# Nanobody mutations at the ZraR interface

The target was the transcriptional regulatory protein ZraR from Candidatus Brocadiales.

Target sequence (possibly a single domain): MNEKVLVIDDTEIIVSLFKRFLLRQGYDISTAYSYHGAMAKMGNIEFDLVLTDIDLGEDKSGIDILKEVKRTNPACPVILCTGNPDILTMSEARRIGAYDCMYKPVNLETLSHRINSALGNKTVSDIL

Starting nanobody, numbered sequentially along the chain: EVQLVESGGGLVQAGGSLRLSCVASGINLSNHRMAWYRQPPGNERDWVATIRGERIFYADSVKGRFTVSRDNAKNTLYLQMNSLEPEDTATYYCWDRNNRIWGQGTLVTVSS

A model of the two together, with the target as the first chain:
């Protein structure tokens, strides 16, 4: 069974690019273009990783998605993307609970590495 | 009982080579997504490589130096590590991504 990844960006071309690339890497990809679209997907599917742009072109953002993921499925790593490096440093992103923050334009080989690292470092439940 | 057992770690001089093995029991690896990770002292796990079917994906830091292979008859995953550097010092783990089962790890120390 392939890991389930949710890709969230309000730009259809970016979502399509990430989806095609990650499908070739062997992931099971769902997509959303908005906060509410993402909530609908997460209500029906338990994802292994969420990749979200911070700016979704609406009042809700990728930070709001991160907060909801941490509240409902804290073991699910979230990788943030942004075109504005001034919004968050990597250390600030980690402090608010993101696994990682990437800056556009996103190098796809780097994205693959970051996703694999996130999946290999998921928070283990209370009992081992 | 499902287990993954890594072996082949040890102390090696920089520039040297090692081959790690990951032997599975209780499962058949032949159609599973398997991965190698390494955990340097004091750091989190770092992805090394993934094998899925005939496709193998490597981290940039190990491309050209490390090779993954699988022997289905022996139910074993291998990591051939060449041109080792001190930065490769870590505990190496194999991971069955289908079952989310980790091995216990094998320590590789690369001295200068």
């Amino acid at each position: 069974m392939n890991e389930k990844v949710l890709v969230i960006d309000d730009t259809e071309i970016i979502v399509s690019l990430f989806k095609r690339f990650l499908l070739r890497q062997g992931y099971d990809i769902s997509t959303a273009y908005s906060y509410h679209g993402a909530m609908a997907k997460m209500g029906n599917i338990e994802f292994d990783l969420v990749l979200t742009d911070i700016d979704l072109g609406e009042d809700k953002s990728g930070i709001d998605i991160l907060k909801e993921v941490k509240r409902t499925n804290p073991a699910c790593p979230v990788i943030l993307c942004t075109g504005n490096p001034d919004i968050l440093t990597m250390s600030e992103a980690r402090r608010i609970g993101a696994y990682d923050c990437m800056y556009k334009p996103v190098n796809l080989e780097t994205l693959s590495h970051r996703i694999n690292s996130a999946l290999g470092n998921k928070t283990v439940s209370d009992i081992l | 009982e499902v287990q993954l057992v890594e072996s082949g770690g040890g102390l090696v001089q920089a520039g040297g080579s090692l081959r790690l093995s990951c032997v599975a029991s209780g499962i058949n690896l032949s159609n599973h997504r398997m991965a190698w990770y390494r955990q340097p002292p004091g750091n989190e796990r770092d992805w090394v490589a993934t094998i899925r079917g005939e496709r193998i994906f490597y981290a940039d830091s190990v491309k050209g130096r490390f090779t993954v292979s699988r022997d289905n008859a022996k139910n074993t995953l291998y990591l051939q590590m060449n041109s080792l550097e001190p930065e490769d010092t870590a505990t190496y783990y194999c991971w069955d991504r289908n079952n989310r089962i980790w091995g216990q790890g094998t320590l590789v120390t690369v001295s200068s």

Nothing was tested experimentally; all structures and effects on binding were computed predictions.

## The CDR loops and the target's Glu3 and Asp48

Trial 1 introduced Ala59→Val and Arg100→Ser into the nanobody and ranked far worse than the starting design, which remained the current lead. Arg100 in CDR3 had formed a salt bridge with the target's Asp48, while Ala59 in CDR2 had only grazed the target's His113. The variant could not be placed reliably on the target. Losing the salt bridge may have mattered, but the two mutations were not separated.

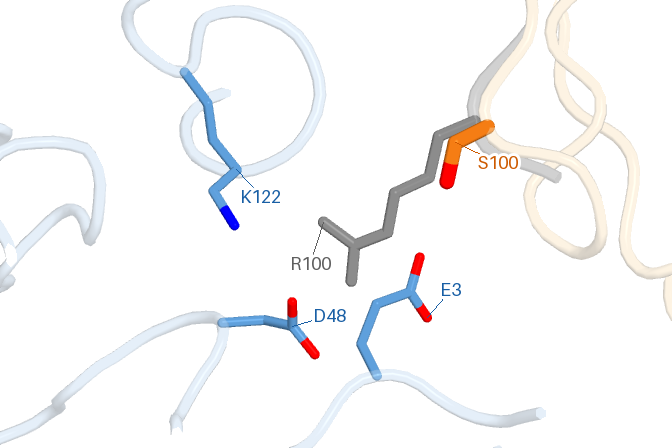
Arg100→Ser overlaid on the earlier pose, with the old side chain in gray, the new one in orange and target residues Glu3, Asp48 and Lys122 in blue. Here and below, any dashes link polar atoms that lie close in one sampled model; the text counts only contacts that most of the models share.

Trial 2 combined Arg33→His, Arg52→Val and Asn98→Arg. Predicted binding was essentially unchanged, and none was kept. In CDR1, His33 gave up the arginine's salt bridge to the target's Glu3, while Val52 in CDR2 extended its position's packing from the target's Gly26 to Gln25. Position 98 still only brushed the target's Met1. The binder's Arg97 traded a hydrogen bond to target Asn116 for contacts with Gln25 and Tyr27, and its Trp95 lost contact with target Leu119 and Gly120. Gains and losses may have cancelled out.

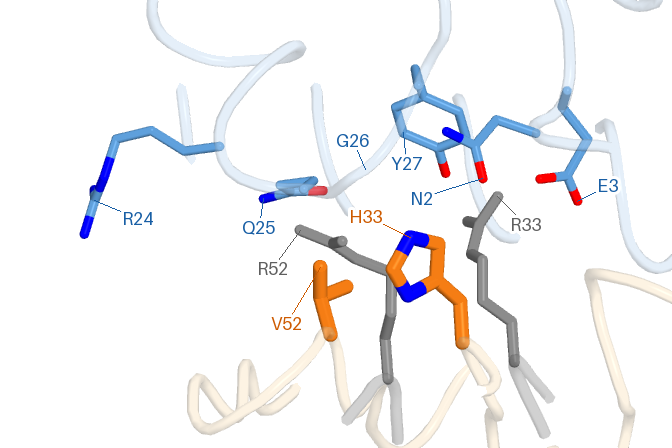
Arg33→His and Arg52→Val beside target residues Glu3, Gln25, Gly26 and Tyr27.

With Arg33→Trp and Phe57→Ala, trial 3 came out far behind in the prediction and was discarded. It removed both the charge paired with the target's Glu3 and the CDR2 ring resting on the target's Gln25, and no dependable binding mode emerged. Since trial 2 had tolerated losing that salt bridge, tryptophan's bulk or the missing ring seemed the likelier cause.

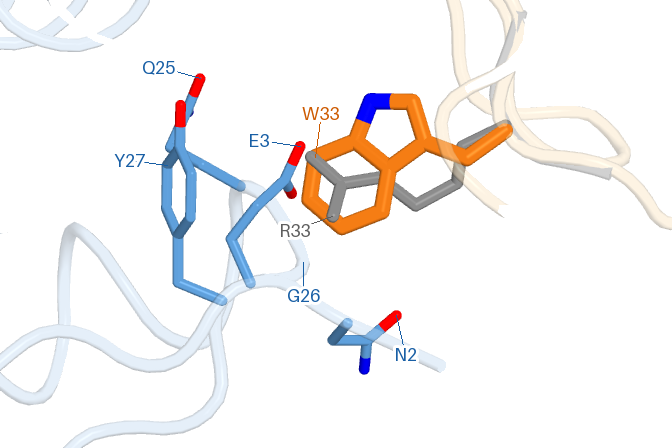
Arg33→Trp overlaid on the earlier pose, near target residues Glu3, Gln25 and Gly26.

Trial 4 made the single mutation Arg97→Asn, scored far below the current lead and was dropped. From CDR3, Arg97 had linked two parts of the target, through a salt bridge to Glu3 and a hydrogen bond to Asn116. The variant's position on the target was uncertain. Asparagine is neutral and much shorter, and probably could not span the same gap.

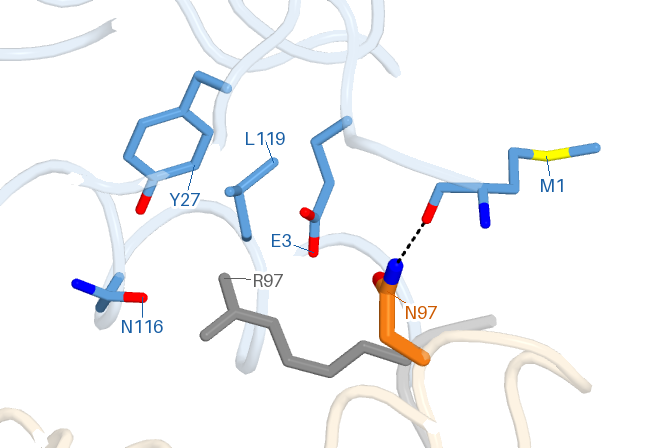
Arg97→Asn with target residues Glu3, Tyr27 and Asn116.

Trial 5 brought together Glu54→Asp, Ala59→Pro and Arg100→Tyr. It ranked better and became the current lead, carrying all three forward. Pro59 packed against the target's His113, which alanine had hardly reached. Tyr100 lay against the target's Ile127, giving up the salt bridge to Asp48 but also removing a positive charge from beside the target's Lys122. Position 54 had no stable contact before or after. Added packing and reduced repulsion were both plausible reasons, though no single mutation could be credited.

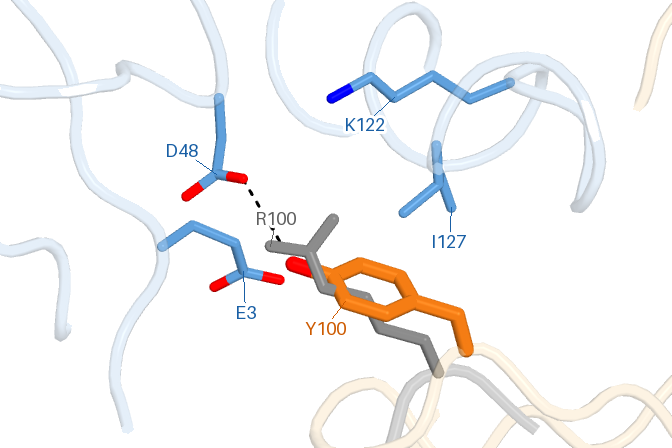
Arg100→Tyr with target residues Asp48, Lys122 and Ile127.

## The CDR loops and the target's Arg24–Gly26 stretch

In trial 6, Phe57→Ser, Pro59→Met and Asn98→Pro greatly reduced predicted binding, so the current lead stayed. Phe57 and Pro59 had rested on the target's Gln25 and His113 respectively, whereas Asn98 had only skimmed its Met1. No convincing complex was predicted. Replacing two packing rings may have been responsible, as may the backbone constraint of a new proline in CDR3.

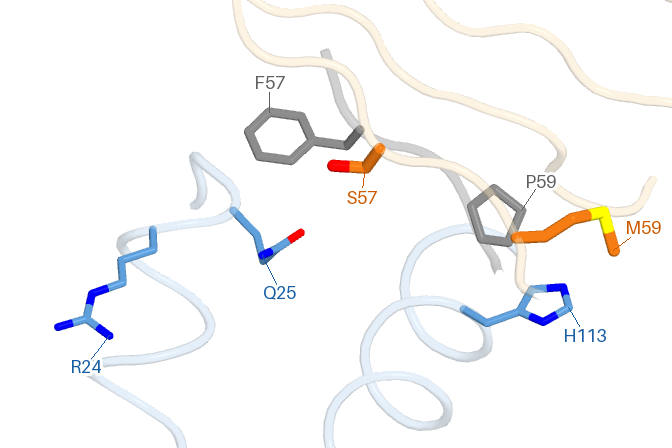
Phe57→Ser and Pro59→Met with target residues Arg24, Gln25 and His113.

Trial 7 paired Arg33→Tyr with Tyr58→His, ranked about level with the current lead and was not adopted. Arg33 had made a salt bridge to the target's Glu3 and hydrogen bonds to its Asn2 and the backbone of Gln25 and Gly26. Tyr33 engaged only Asn2, by hydrogen bonding and packing, but the binder's Arg52 gained packing on target Gly26, perhaps in compensation. Either residue at 58 made only glancing contact with the target's Glu109.

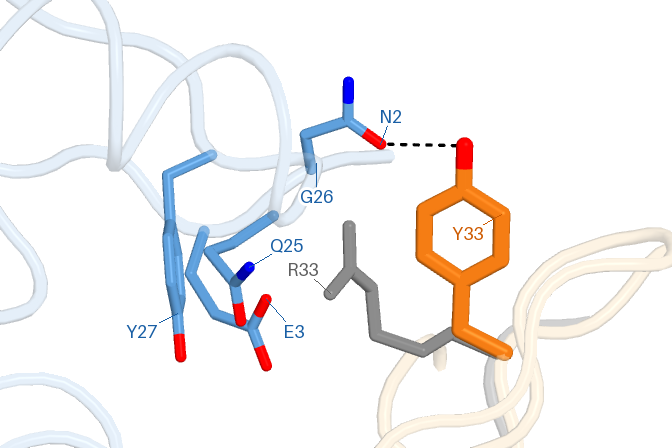
Arg33→Tyr with target residues Asn2, Glu3, Gln25 and Gly26.

Ile56→Ala, Pro59→Ala and Tyr100→Arg made up trial 8. Predicted affinity was far lower, and the set was discarded. The variant, which had no trustworthy pose, lacked the side chains that had packed on the target's His113 and Ile127. Yet Ala59 and Arg100 had both been present in the starting design, which did have a defined interface. Ile56 had no stable target contact, so it may have helped shape CDR2, although it was not tested alone.

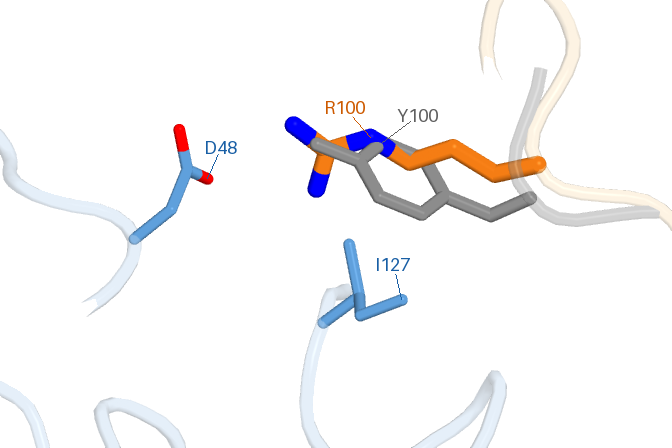
Tyr100→Arg overlaid on the earlier pose, near target residues Asp48 and Ile127.

Trial 9 changed only Arg52→Tyr and came out ahead in the prediction, becoming the current lead. Arg52 had been just within reach of the target's Asn2 and Gly26, whereas Tyr52 packed on Gly26. Glycine leaves its backbone exposed, and a flat ring probably covered that surface better than a flexible, charged chain.

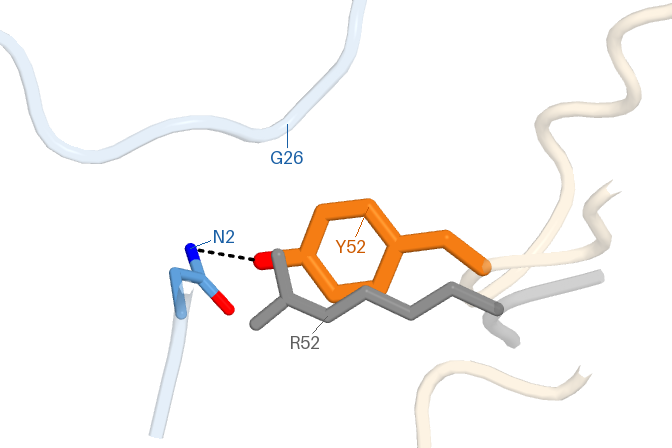
Arg52→Tyr with target residues Asn2 and Gly26.

## The target's Glu109–Asn121 helix and neighboring loops

Trial 10, Trp95→Gln, ranked far worse and was not kept. Trp95 in CDR3 had covered the target's Leu119 and Gly120, while glutamine made no lasting contact. The binder's Phe57 also lost its packing on target Arg24, although its Arg97 gained some on target Glu3. A smaller, polar side chain was apparently a poor match for this nonpolar patch of helix.

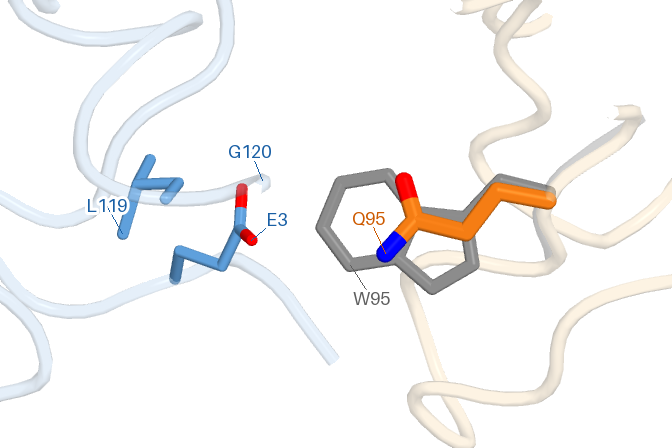
Trp95→Gln with target residues Glu3, Leu119 and Gly120.

Arg33→Lys in trial 11 left predicted affinity about the same, and the current lead kept its arginine. Lysine reproduced both the salt bridge to the target's Glu3 and the hydrogen bond to the backbone of its Gly26. Those contacts seemed to need only a long, positive side chain.

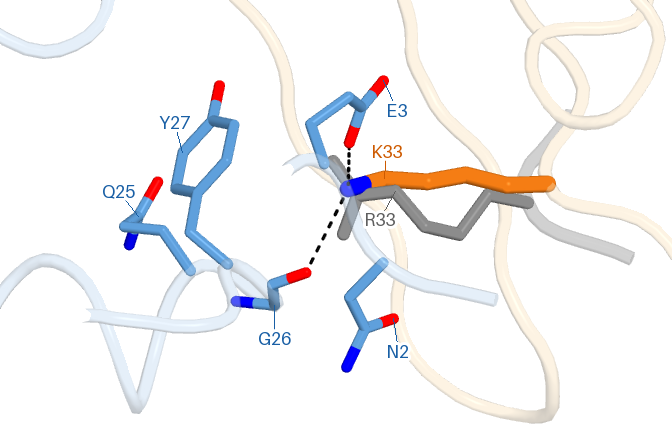
Arg33→Lys with target residues Asn2, Glu3 and Gly26.

Trial 12 introduced Pro59→Asp and scored below the current lead, so proline stayed. Pro59 had by then only lightly touched the target's His113, and aspartate both packed against it and formed a hydrogen bond. However, two of the binder's framework contacts with that histidine disappeared: the hydrogen bond from Asp46 and the packing of Trp47. The new interaction appeared to displace more useful ones.

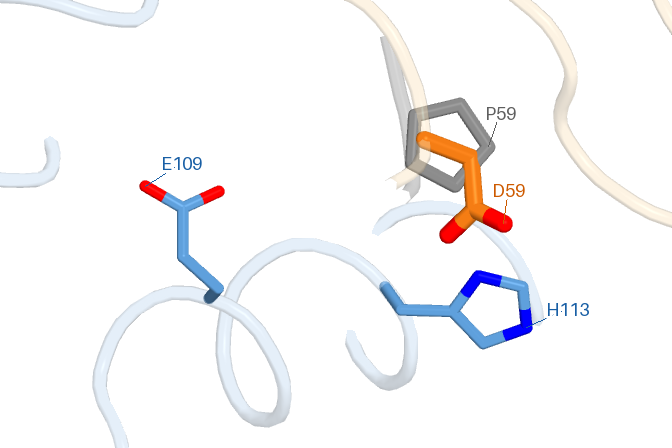
Pro59→Asp with target residues Glu109 and His113.

## CDR2, CDR3 and the target's N-terminal region

In trial 13, Arg55→Pro and Phe57→Trp improved predicted binding, and both entered the current lead. Arg55 had donated a hydrogen bond to the backbone of the target's Arg24. Pro55 made no steady contact, but Trp57, whose ring has a donor that phenylalanine lacks, now bonded to that backbone while still packing on target Gln25. The binder's Asn98 also gained a hydrogen bond to the backbone of target Met1. Removing a positive charge near Arg24 may have helped too, but the share of each mutation was unknown.

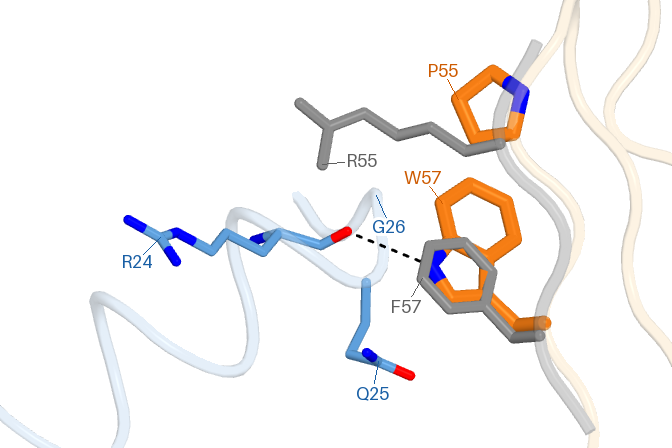
Phe57→Trp and Arg55→Pro with target residues Arg24, Gln25 and Gly26.

Trial 14 combined Arg33→His, Trp57→Phe and Asn98→Arg, fell far behind in the prediction and was dropped. The replaced residues had supplied a salt bridge to the target's Glu3 and hydrogen bonds to its backbone at Gln25, Arg24 and Met1. No reliable pose was found. Each new residue had been compatible with a defined interface in earlier designs, so the loss probably arose from their combination in this background.

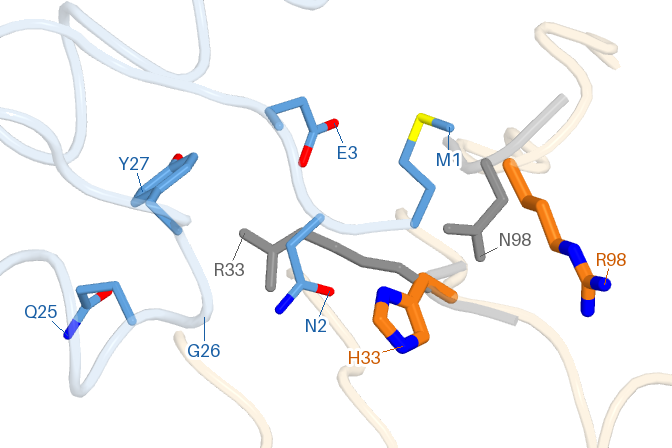
Arg33→His and Asn98→Arg with target residues Met1, Glu3, Gln25 and Gly26.

Predicted affinity for trial 15, with Pro55→Asn and Asn98→Arg, was lower, and neither mutation was retained. Position 55 had no stable target contact with either residue. Arg98 merely grazed the target's Met1, where asparagine had bonded to the backbone, and the binder's Asp60 lost its backbone hydrogen bond to target Glu109. These losses could account for the result, though removing proline may also have loosened CDR2.

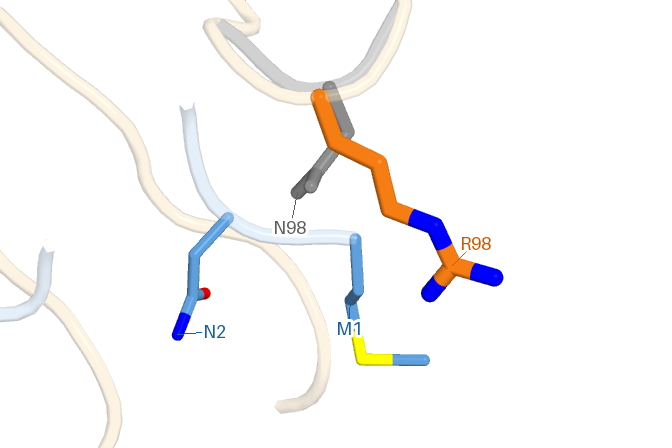
Asn98→Arg with target residues Met1 and Asn2.

## CDR3 between the target's Glu3 and Asn116

Trial 16 made Trp57→Lys, Arg97→Leu and Tyr100→Glu. It ranked far worse, leaving the current lead in place. Leucine could not reproduce Arg97's polar links to the target's Glu3 and Asn116, and lysine lacked the ring that had lain on the target's Gln25. Tyr100 had been hydrogen bonded to the target's Asp48 in this lead, so glutamate risked repulsion there. The complex could not be modelled with confidence, and any of the three might have contributed.

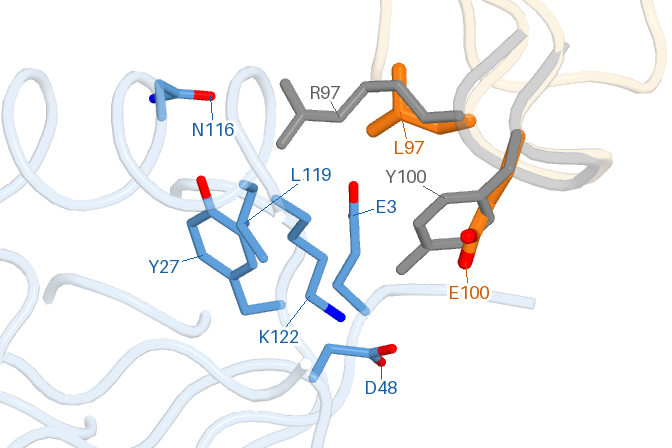
Tyr100→Glu and Arg97→Leu overlaid on the earlier pose, near target residues Glu3, Asp48, Asn116 and Lys122.

Trp95→Thr in trial 17 reduced predicted binding and was not carried forward. Like glutamine, threonine lost the packing on the target's Leu119 and Gly120. The binder's Arg97 lost its hydrogen bond to target Asn116, and its Asp60 lost bonding and packing with target Glu109. Binder residues Arg33, Tyr52 and Trp57 gained packing on target Tyr27, Gly26 and Arg24 respectively, but this apparently did not offset the reduced contact along the helix.

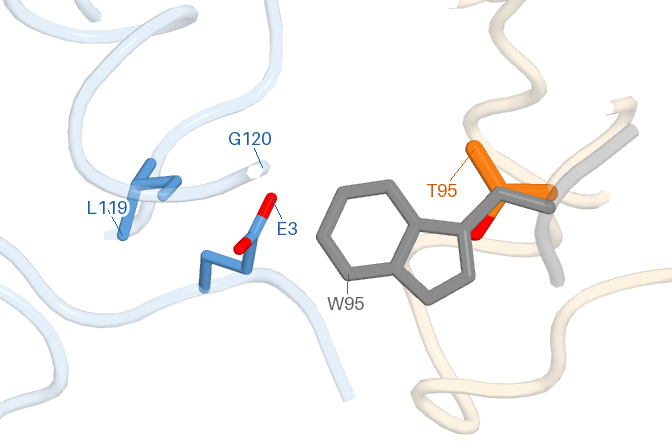
Trp95→Thr with target residues Glu3, Leu119 and Gly120.

Trial 18 paired Thr50→Arg with Arg97→Lys, scored far below the current lead and was discarded. Thr50 had scarcely touched the target's Asn116, to which Arg97 was hydrogen bonded, and the variant had no well-defined placement. Lysine kept the charge but may have been unable to reach both Glu3 and Asn116 on the target. Alternatively, the much larger residue at 50 may have crowded the site.

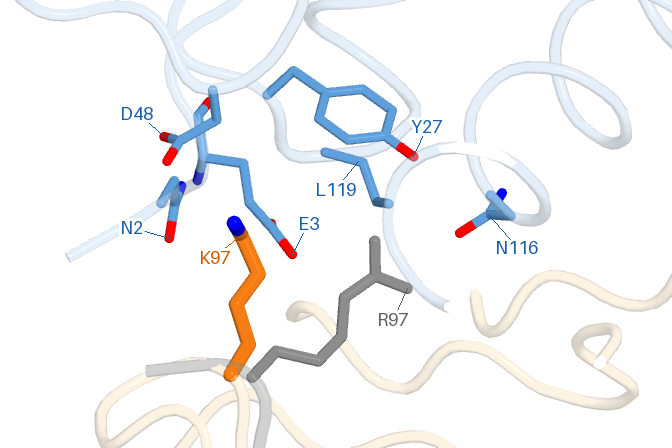
Arg97→Lys overlaid on the earlier pose, near target residues Glu3, Tyr27 and Asn116.

## The interface as a whole

The best design overall came from trial 13 and ranked far better than the start. It carried Arg52→Tyr, Glu54→Asp, Arg55→Pro, Phe57→Trp, Ala59→Pro and Arg100→Tyr, and its interface was predicted with moderate confidence.

Final sequence: EVQLVESGGGLVQAGGSLRLSCVASGINLSNHRMAWYRQPPGNERDWVATIYGDPIWYPDSVKGRFTVSRDNAKNTLYLQMNSLEPEDTATYYCWDRNNYIWGQGTLVTVSS

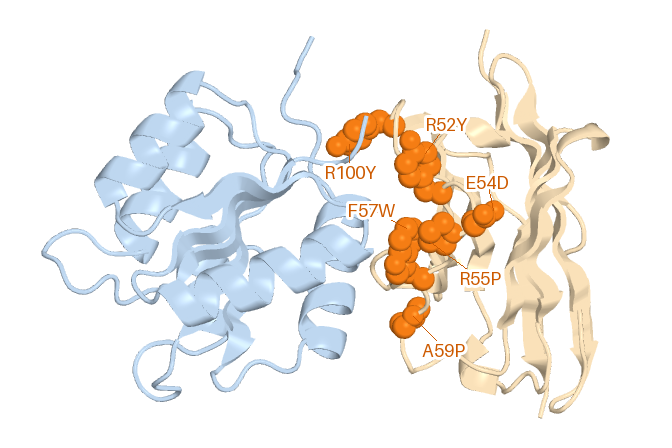
The final complex, with the target in pale blue, the binder in pale orange and the side chains that differ from the start as orange spheres.

The predictions most clearly favored two CDR3 anchors: a large aromatic residue at 95 to cover the target's Leu119 and Gly120, and arginine at 97 to link its Glu3 and Asn116. Binder framework residues Tyr37, Glu44, Arg45, Asp46, Trp47 and Trp102 also lined the target's helix from His113 to Asn121, though none was mutated.

In CDR2, the predictions favored aromatic residues facing the target's Arg24–Gly26 stretch. Tyr52 helped on its own, although its packing was not evident in the final model, and Trp57 helped in company with Pro55. Pro59 and Tyr100 were likewise supported only as part of a group, and Asn98 offered a small polar partner for the target's Met1 backbone. Binder position 33 was more permissive: lysine matched arginine, and tyrosine or histidine was tolerated in some combinations.

The predictions disfavored smaller polar residues at binder position 95, shortening or neutralizing Arg97, and an aspartate at 59 that appeared to compete with the framework for the target's His113. Every variant without an aromatic ring at binder position 57 also ranked far worse, though always alongside other mutations.